Antibody replacements against a GntR family regulator

The target is a GntR family transcriptional regulator from Streptosporangiaceae, possibly a single domain of it: MIVTIDPSSFEPVYLQLARILRDAIEAGEFGPGEKLPSETRLCQQYELGRDAVRDALQVLRSEGAIVTVKGAGSFVRGQSAPEVVRLPENARVTSRMPTADERRSLGVGEGVPVFVVTVGETARVYPADRTVLETSGG

The starting antibody has these heavy and light variable domains: VH: QVQLQESGPGLVKPSETLSLTCSISGVSVSDYNWSWIRQSPGKGLEWIGYINIFGQIIYNPSLKSRLTISVDTSKNQFSLKITSVTAADTAVYYCASNLFLRGSYFQYWGQGTPVTVSS VL: EIVLTQSPATLSVSPGGRASLSCRASQSVSKLVSWYQQKPGQAPRLVIYGVSNLNTDISPRFSGSRSGTDFNLTISRMQSGDFAVYFCQQYYSKPLTFGQGTKLEIK

In silico complex, binder last:
Amino acid sequence: MIVTIDPSSFEPVYLQLARILRDAIEAGEFGPGEKLPSETRLCQQYELGRDAVRDALQVLRSEGAIVTVKGAGSFVRGQSAPEVVRLPENARVTSRMPTADERRSLGVGEGVPVFVVTVGETARVYPADRTVLETSGG
Amino acid sequence: QVQLQESGPGLVKPSETLSLTCSISGVSVSDYNWSWIRQSPGKGLEWIGYINIFGQIIYNPSLKSRLTISVDTSKNQFSLKITSVTAADTAVYYCASNLFLRGSYFQYWGQGTPVTVSS
Amino acid sequence: EIVLTQSPATLSVSPGGRASLSCRASQSVSKLVSWYQQKPGQAPRLVIYGVSNLNTDISPRFSGSRSGTDFNLTISRMQSGDFAVYFCQQYYSKPLTFGQGTKLEIK
């Protein structure tokens, strides 16, 4: 088996590469916290230009599948010990994409939504990828 | 049909370096991931590390400071070195492979080569 | 690291019988579990990957299942060649880990 890019396909090559890498992540080829191959290596392996490889990685970032750390590369979004937030009895929980200010202040990665926990008129915002919400069963 | 064959010394003295080679036939090295796995009565099956088609190497953290994994594409070979061996490194050593992008379950195995660490 | 705990350590089954082997993961591993058969003096042989997908040339008498972090291998109508040691393996995260094995022996 070889999974390769078909330049003659109607699907743009960057979407083909994104699908290849997404499928690999889901199959366990690249596990949580693991580093993806470098852009240079992906260019070489798939005979693609850097813009196509960067576009493919951007698709994966916007889907929340990977995070990119400047100077270190791209990594599969790892599981870390999440923050446990015990919901008050009268809490309402919603989710949405963060504002730009929230993304910066909370350190929320691209493609990662937030939980909004509201009690009365007060709302608190939590990164969904590292927060567990628990009911008040104490 | 992928064929793997381990080779190396059957006996290694403590504190020396264990060197093993896996000879590969029937496939291009570029299409598969290559792992070393060992088996001992005390620890059962233990994954040592692997190299993927991109040249990325991941070692088992419990052993990583002593390990070197390498590929020789001209000879179609995959190698393991373990430095500073002790009796705990006595095991049957297997090379194994899985299809690229299919996940790290092991479709193909060599026959295994026993290694004893003893003075 | 993810620990896989197999039970029982030894299972005795009559020829023609049915065996059910258990593997419990210490945390979620999704569906990324494989099973191997090993006979004395031989390398392990892949039986099942991805919980329930049979490897090439494996009898459909073998089947696998998952409930949460509990995984099972079932062998129906046991034949002489099925008596061996069986290992589960997770490939969700590195280091890759194996269970300690279940010996399936003739009753």
């Amino acid at each position: 088996m070889i999974v390769t890019i078909d330049p003659s396909s109607f699907e743009p090559v960057y979407l083909q590469l994104a699908r290849i890498l997404r499928d690999a992540i889901e199959a366990g080829e690249f596990g949580p916290g693991e580093k993806l191959p470098s852009e240079t290596r992906l260019c070489q392996q798939y005979e693609l230009g850097r813009d196509a490889v960067r576009d493919a990685l951007q698709v994966l970032r916007s889907e929340g599948a990977i995070v990119t750390v400047k100077g270190a590369g791209s990594f599969v979004r790892g599981q870390s010990a999440p923050e446990v937030v015990r919901l008050p009895e009268n809490a309402r929980v919603t989710s949405r994409m963060p504002t730009a200010d929230e993304r910066r202040s909370l350190g929320v990665g691209e493609g990662v939504p937030v939980f909004v926990v509201t009690v009365g008129e007060t709302a608190r915002v939590y990164p969904a990828d590292r927060t567990v919400l628990e009911t008040s069963g104490g | 049909q992928v064929q793997l064959q381990e080779s190396g010394p059957g006996l290694v003295k403590p504190s020396e370096t264990l060197s093993l080679t896996c000879s590969i036939s029937g496939v291009s090295v570029s299409d598969y991931n290559w792992s070393w796995i060992r088996q001992s009565p005390g620890k059962g099956l233990e994954w040592i590390g692997y190299i993927n088609i991109f040249g990325q190497i991941i070692y088992n953290p419990s052993l990583k400071s002593r390990l070197t994994i390498s590929v020789d594409t001209s000879k179609n070979q995959f190698s393991l070195k373990i430095t500073s061996v002790t009796a705990a490194d006595t095991a049957v050593y297997y090379c194994a492979s899985n299809l690229f992008l299919r996940g790290s379950y092991f479709q193909y195995w060599g026959q295994g080569t026993p290694v004893t660490v003893s003075s | 690291e993810i620990v896989l705990t197999q039970s029982p350590a030894t299972l005795s089954v009559s020829p023609g019988g049915r065996a059910s082997l258990s593997c419990r993961a210490s945390q979620s591993v999704s569906k990324l579990v494989s099973w191997y058969q090993q006979k004395p003096g031989q390398a392990p042989r892949l039986v099942i990957y991805g919980v329930s997908n049979l490897n090439t040339d494996i009898s459909p008498r073998f089947s696998g299942s998952r409930s949460g972090t509990d995984f099972n291998l079932t062998i129906s109508r046991m034949q002489s060649g099925d008596f061996a040691v069986y290992f589960c393996q997770q490939y969700y995260s590195k280091p890759l880990t194996f269970g300690q094995g279940t010996k399936l022996e003739i009753k």

The site covers the target's first three residues, helical stretches around Ala24 and Leu42, and the loop from Gly28 to Pro37. Every structure and binding outcome here is computed, not measured. Numbering is sequential along each chain. Residues labelled heavy or light belong to the antibody, and the parent is the best design so far.

1. Does replacing heavy glutamine 56 with threonine, together with light tyrosine 91 to arginine, reduce affinity? Result: Yes, predicted affinity falls sharply. In the parent, heavy Gln56 hydrogen-bonds to the target backbone at Lys35 and Leu36 and rests on Pro37, while light Tyr91 grazes target Ala27 and Gly28. Threonine may be too short and arginine may bring an unwelcome charge, but no reliable complex emerges to distinguish these explanations.

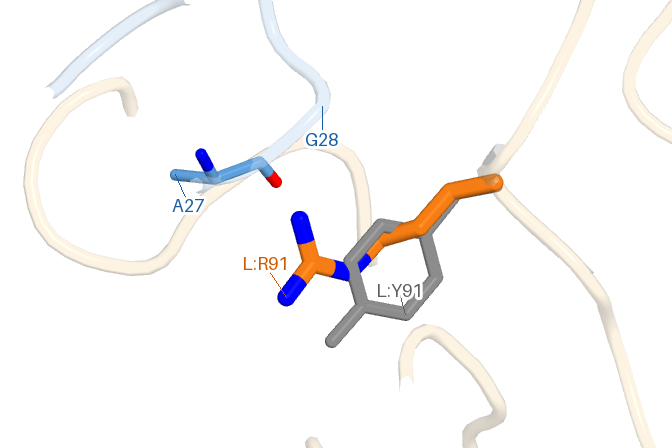
Light tyrosine 91 to arginine, overlaid on the parent's pose near target Ala27 and Gly28, with the old side chain gray, the new one orange and target residues blue. Here and below, any dashes link polar atoms that lie close in one sampled model; the description keeps to bonds found in a majority of the models.

2. True or false: heavy leucine 101 to phenylalanine, with heavy glycine 103 to valine, changes binding very little. Result: False; predicted binding deteriorates greatly. Heavy Leu101 sits against target Val3 and Ala24, and heavy Gly103 skims target Ala27 through Glu29. Both replacements add bulk to the third heavy loop, and either could crowd it, though the new arrangement is uncertain.

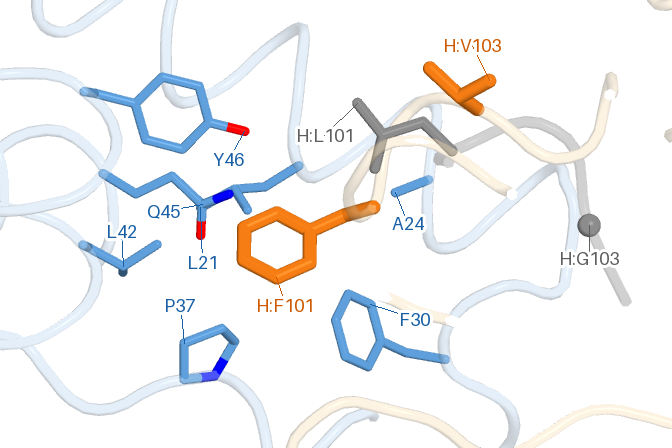
Heavy leucine 101 to phenylalanine and glycine 103 to valine, with target residues including Ala24, Phe30 and Tyr46.

3. Does light tyrosine 91 to proline make a better binder than the parent? Result: No, they are predicted to be on par. Proline keeps only a faint touch on target Gly28. Elsewhere, heavy Tyr50 and Leu101 gain hydrogen bonds to target Glu29, and heavy Leu99 meets target Met1. The tyrosine ring appears dispensable, and the parent stays.

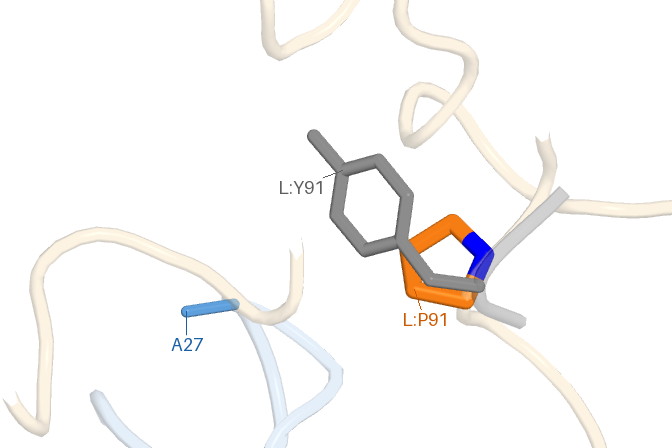
Light tyrosine 91 to proline beside target Ala27.

4. Which way does binding move with heavy isoleucine 53 to asparagine? Result: Downward, in the prediction. The backbone hydrogen bond to target Arg41 survives, so the local contact does not explain the drop. Farther away, heavy Asn33 loses target Glu29 and heavy Leu101 leaves target Val3 and Ala24. Neighbors in the third heavy loop find new contacts, apparently without compensating.

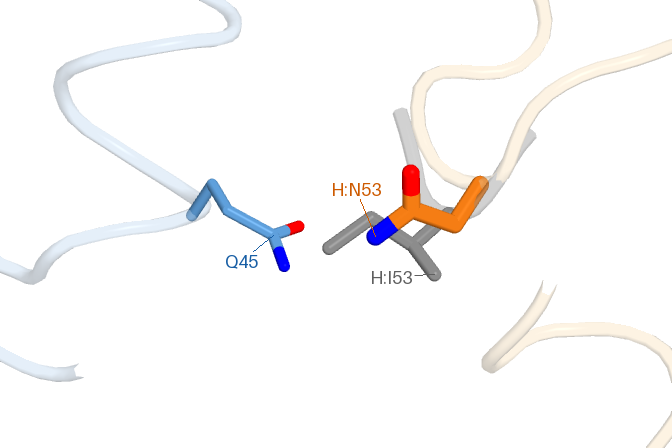
Heavy isoleucine 53 to asparagine near target Gln45.

5. Is binding better after heavy serine 104 to alanine? Result: Not better; predicted binding is about the same. Serine only brushes target Gly28, and alanine has no lasting contact. Heavy Asp31 also slips off target Ile2. The serine hydroxyl seems to contribute little in this parent, which is retained.

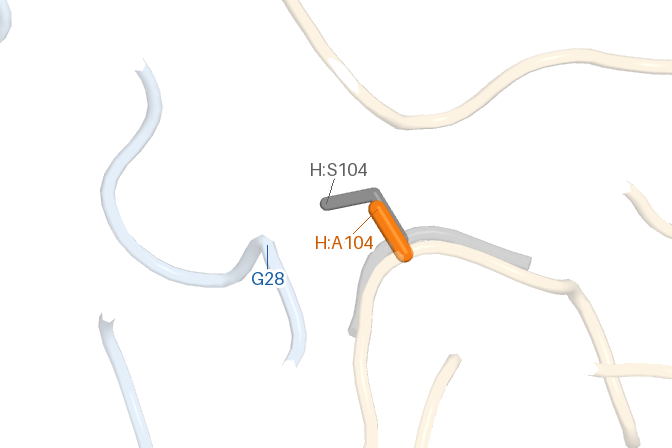
Heavy serine 104 to alanine near target Gly28.

6. What affinity change is expected for heavy glutamine 56 to isoleucine? Result: A large predicted decrease. Isoleucine still lies against target Pro37 but cannot make glutamine's hydrogen bonds to the Lys35 and Leu36 backbone. Heavy Leu101 also loses target Val3. This exposed stretch of backbone probably needs a polar partner.

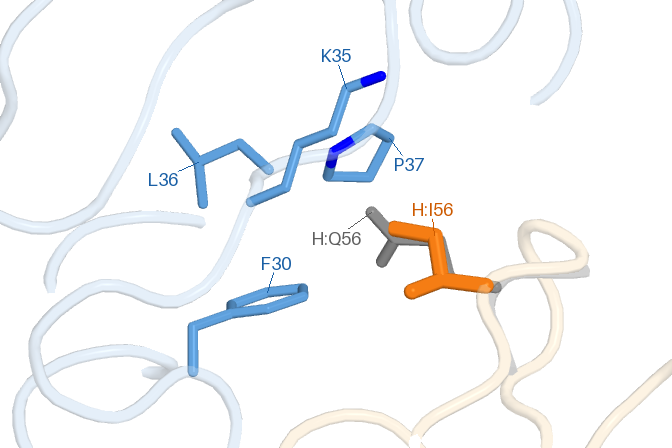
Heavy glutamine 56 to isoleucine with target Phe30, Lys35, Leu36 and Pro37.

7. Does light leucine 32 to glycine, with light tyrosine 91 to methionine, reduce affinity? Result: Yes, modelled affinity drops steeply. Glycine gives up leucine's packing on target Ala27, and methionine just reaches target Gly28. The heavy chain gains the same contacts as in design 3. Since position 91 tolerates proline, the missing leucine is the likelier cause, although neither replacement is tested alone.

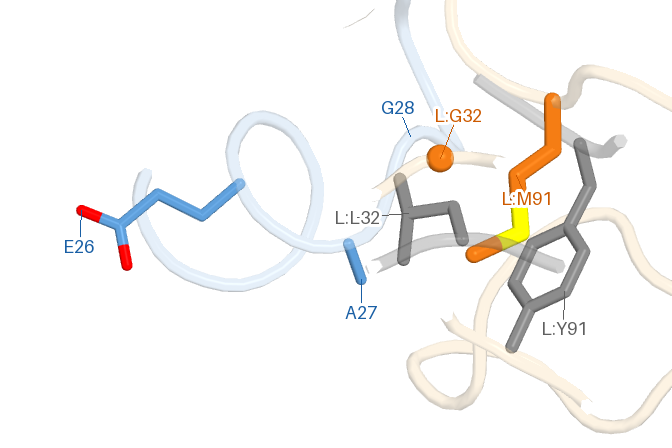
Light leucine 32 to glycine and tyrosine 91 to methionine beside target Glu26, Ala27 and Gly28.

8. True or false: heavy phenylalanine 54 to glutamine, with light tyrosine 92 to isoleucine, changes binding very little. Result: False; predicted binding is far worse, with no dependable pose. Heavy Phe54 nestles among target Phe30, Pro37, Arg41, Leu42, Gln45 and Tyr46, and light Tyr92 covers target Pro32. Glutamine seems ill suited to that largely hydrophobic pocket, but two aromatic rings are lost at once.

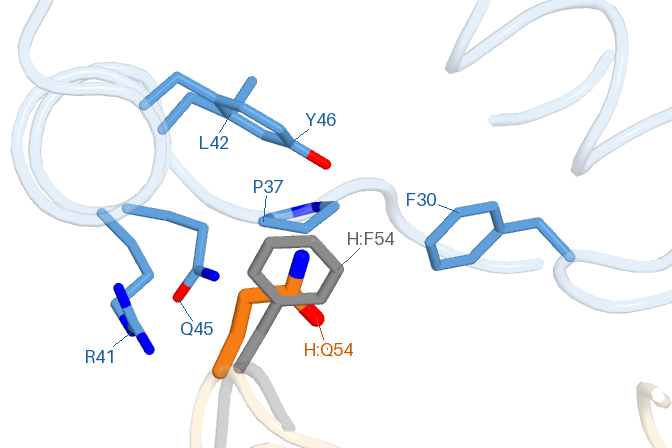
Heavy phenylalanine 54 to glutamine, overlaid on the parent's pose among target Phe30, Pro37, Leu42 and Tyr46.

9. Does heavy asparagine 52 to tryptophan make a better binder than the parent? Result: No, it is predicted to be much poorer, and its placement is unresolved. Asparagine makes only glancing contact with target Glu29 and Phe30. Tryptophan might crowd them, or the lost amide might help shape the loop carrying heavy Phe54.

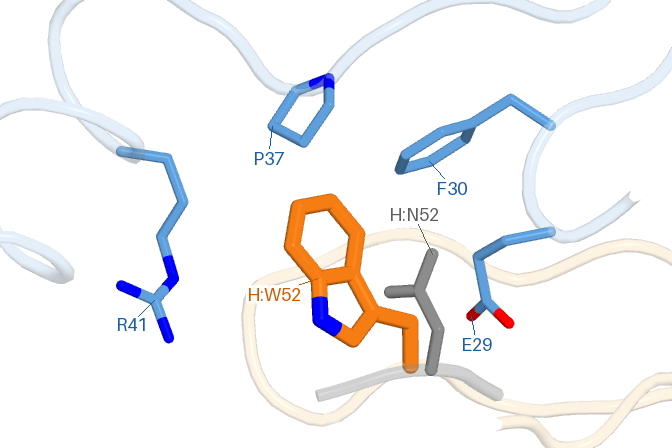
Heavy asparagine 52 to tryptophan, overlaid on the parent's pose near target Glu29, Phe30, Pro37 and Arg41.

10. Which way does binding move with heavy phenylalanine 54 to glutamate and light lysine 94 to tyrosine? Result: Far downward in the model, which finds no convincing complex. Glutamate would put a charge in the phenylalanine's pocket. Tyrosine cannot reproduce light Lys94's salt bridge to target Glu34, and lysine's hydrogen bond to the target Glu29 backbone is also at risk. Either replacement could be responsible.

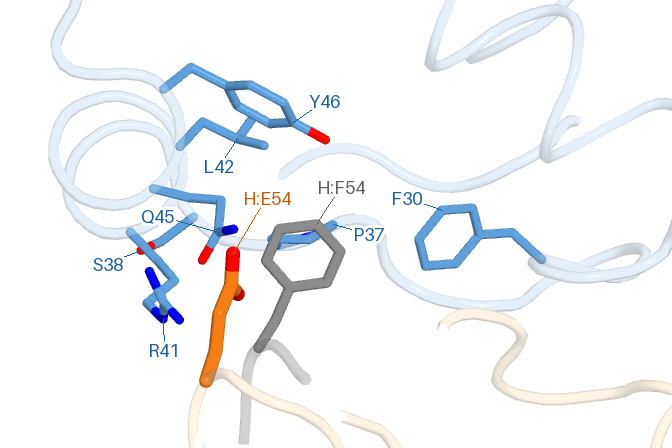
Heavy phenylalanine 54 to glutamate, overlaid on the parent's pose among target Phe30, Pro37, Arg41, Leu42 and Tyr46.

11. Is binding better after heavy leucine 99 to valine and light serine 30 to lysine? Result: Yes, predicted binding improves. Leucine grazes target Glu29, whereas valine settles against target Met1. Lysine just reaches target Gln79, where serine has no steady partner. Heavy Leu101 and Ser104 gain hydrogen bonds to target Glu29 and Gly28 respectively, suggesting a better seated loop. Neither replacement can be credited alone, and both pass into the new parent.

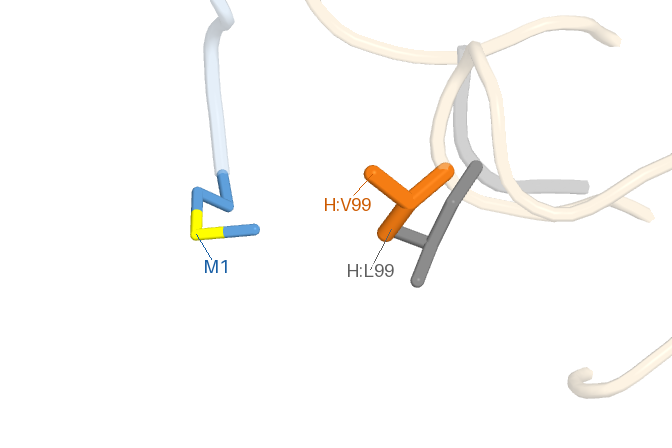
Heavy leucine 99 to valine beside target Met1.

12. What affinity change is expected for light leucine 32 to histidine? Result: A predicted decrease. Histidine keeps target Ala27, adds Gly28 and hydrogen-bonds to the Glu26 backbone. However, heavy Asp31, Phe100 and Leu101 lose target Ile2, Phe30 and Asp23 respectively. The local gain may come at the cost of the heavy chain's fit.

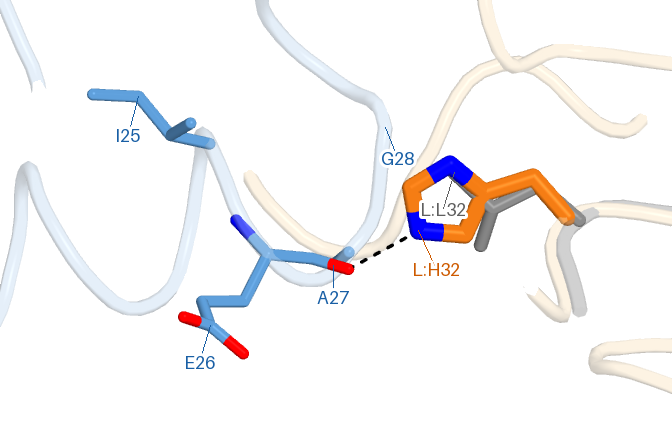
Light leucine 32 to histidine beside target Ile25 through Gly28.

13. Does light lysine 94 to aspartate reduce affinity? Result: Yes, predicted affinity falls a long way, and no pose is trustworthy. Lysine pairs with target Glu34 and hydrogen-bonds to the Glu29 backbone. Aspartate is shorter and would face Glu34 with a like charge. Losing the positive charge offers an explanation that also fits design 10.

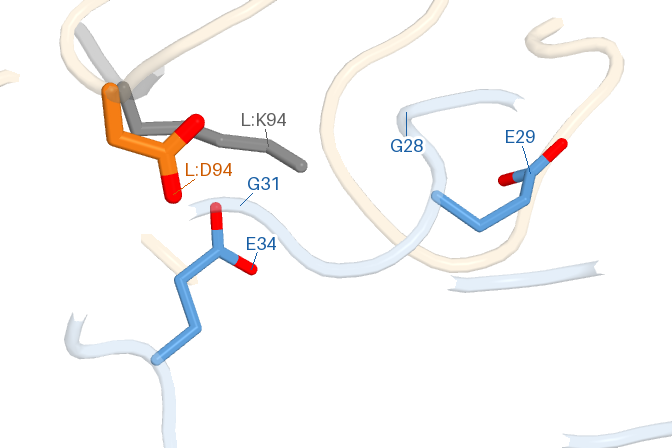
Light lysine 94 to aspartate, overlaid on the parent's pose near target Gly28, Glu29, Gly31 and Glu34.

14. True or false: heavy glutamine 56 to tyrosine, with heavy valine 99 to methionine, changes binding very little. Result: True, as predicted by the model. Tyrosine preserves the hydrogen bond to the target Lys35 backbone and leans on Lys35 instead of Pro37. Methionine still meets target Met1. New contacts at target Gly28 and Glu29 may offset losses by heavy Ile53 and Phe54 around the pocket. The parent stays.

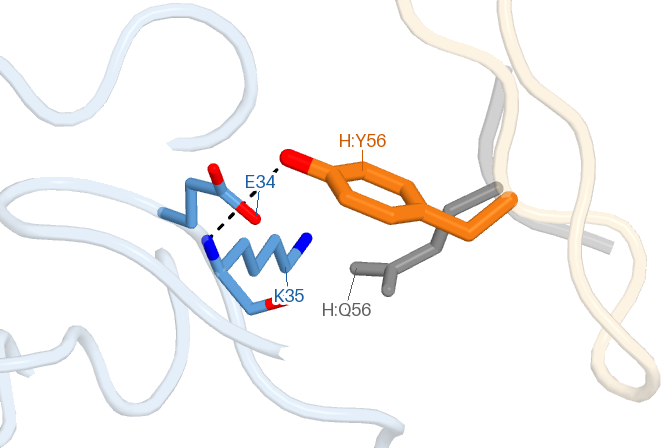
Heavy glutamine 56 to tyrosine near target Glu34 and Lys35, with the parent overlaid on the new pose.

15. Does heavy asparagine 52 to valine make a better binder than the parent? Result: No, predicted binding is far poorer, with no credible placement. Asparagine's slight touch on target Phe30 does not explain this. Valine is similar in size, so bulk cannot account for both this and design 9. A structural role for the amide is plausible.

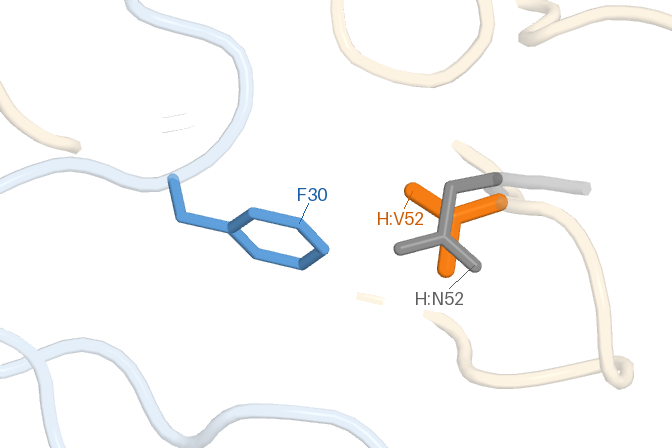
Heavy asparagine 52 to valine, overlaid on the parent's pose near target Phe30.

16. Which way does binding move with heavy leucine 101 to isoleucine and heavy glycine 103 to alanine? Result: Sharply downward, by prediction. Isoleucine loses leucine's packing on target Val3, Asp23 and Ala24. Alanine meets target Ala27, but both positions lose their backbone hydrogen bonds to target Glu29. Heavy Phe100 leaves target Glu29 and Phe30, while heavy Ile53 gains target Gln45. Either replacement may distort the third heavy loop.

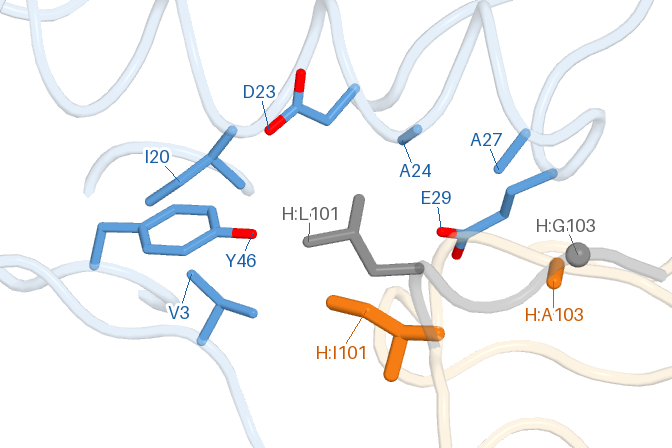
Heavy leucine 101 to isoleucine and glycine 103 to alanine, with target residues including Val3, Asp23, Ala24, Ala27 and Glu29.

17. Is binding better after heavy leucine 101 to proline? Result: Yes, modelled binding is better. Proline keeps target Val3 and Ala24 but gives up Asp23 and the backbone hydrogen bond to Glu29. Heavy Asn98 now bonds to target Glu29, while heavy Ser104 releases the target Gly28 backbone. The ring may hold the loop in a favorable shape while preserving its nonpolar contact. This replacement is kept.

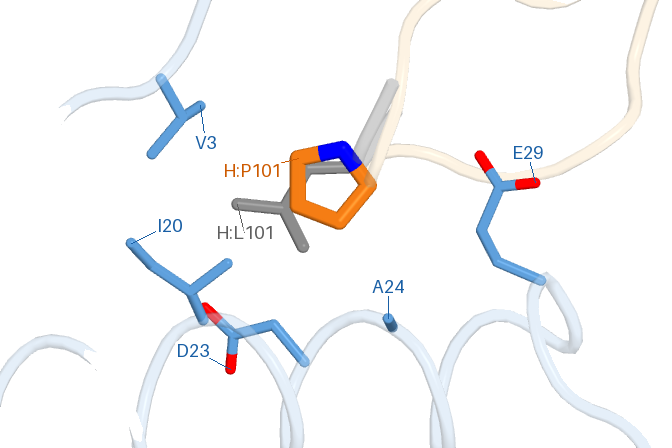
Heavy leucine 101 to proline near target Val3, Ile20, Asp23, Ala24 and Glu29, with the parent overlaid on the new pose.

Design 17 is the best overall, combining heavy leucine 99 to valine, heavy leucine 101 to proline and light serine 30 to lysine. Its interface is confidently modelled, and its predicted binding is far better than the starting antibody's.

Its sequences are: VH: QVQLQESGPGLVKPSETLSLTCSISGVSVSDYNWSWIRQSPGKGLEWIGYINIFGQIIYNPSLKSRLTISVDTSKNQFSLKITSVTAADTAVYYCASNVFPRGSYFQYWGQGTPVTVSS VL: EIVLTQSPATLSVSPGGRASLSCRASQSVKKLVSWYQQKPGQAPRLVIYGVSNLNTDISPRFSGSRSGTDFNLTISRMQSGDFAVYFCQQYYSKPLTFGQGTKLEIK

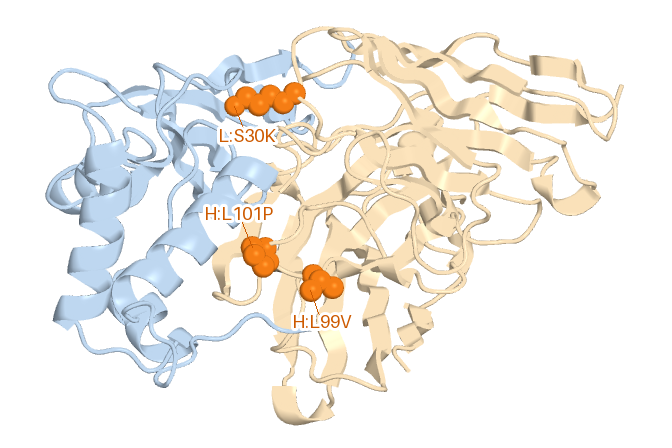
The final complex, with the target pale blue, the antibody pale orange and side chains that differ from the start as orange spheres.

What does this target want? The predictions favor a positive charge at light 94 facing target Glu34, and a polar side chain at heavy 56 long enough to reach the target Lys35 backbone. They also appear to favor an aromatic ring at heavy 54, in the pocket around target Phe30 and Leu42, although that position is never changed alone.

In the third heavy loop, they favor a nonpolar residue at 99 against target Met1 and proline at 101 against target Val3 and Ala24. Glycine is the safest choice at heavy 103, since both designs that enlarge it fare badly, each alongside another replacement. In the final model, target Glu29 accepts or shares hydrogen bonds with heavy Asn33, Asn98, Gly103 and Ser104 and light Lys94.

The predictions also favor keeping heavy Asn52, heavy Ile53 and light Leu32, while light 91 and heavy 104 tolerate some change in the starting antibody. They argue against an acid at light 94, a purely hydrophobic side chain at heavy 56, and local contacts gained at the expense of the rest of the interface.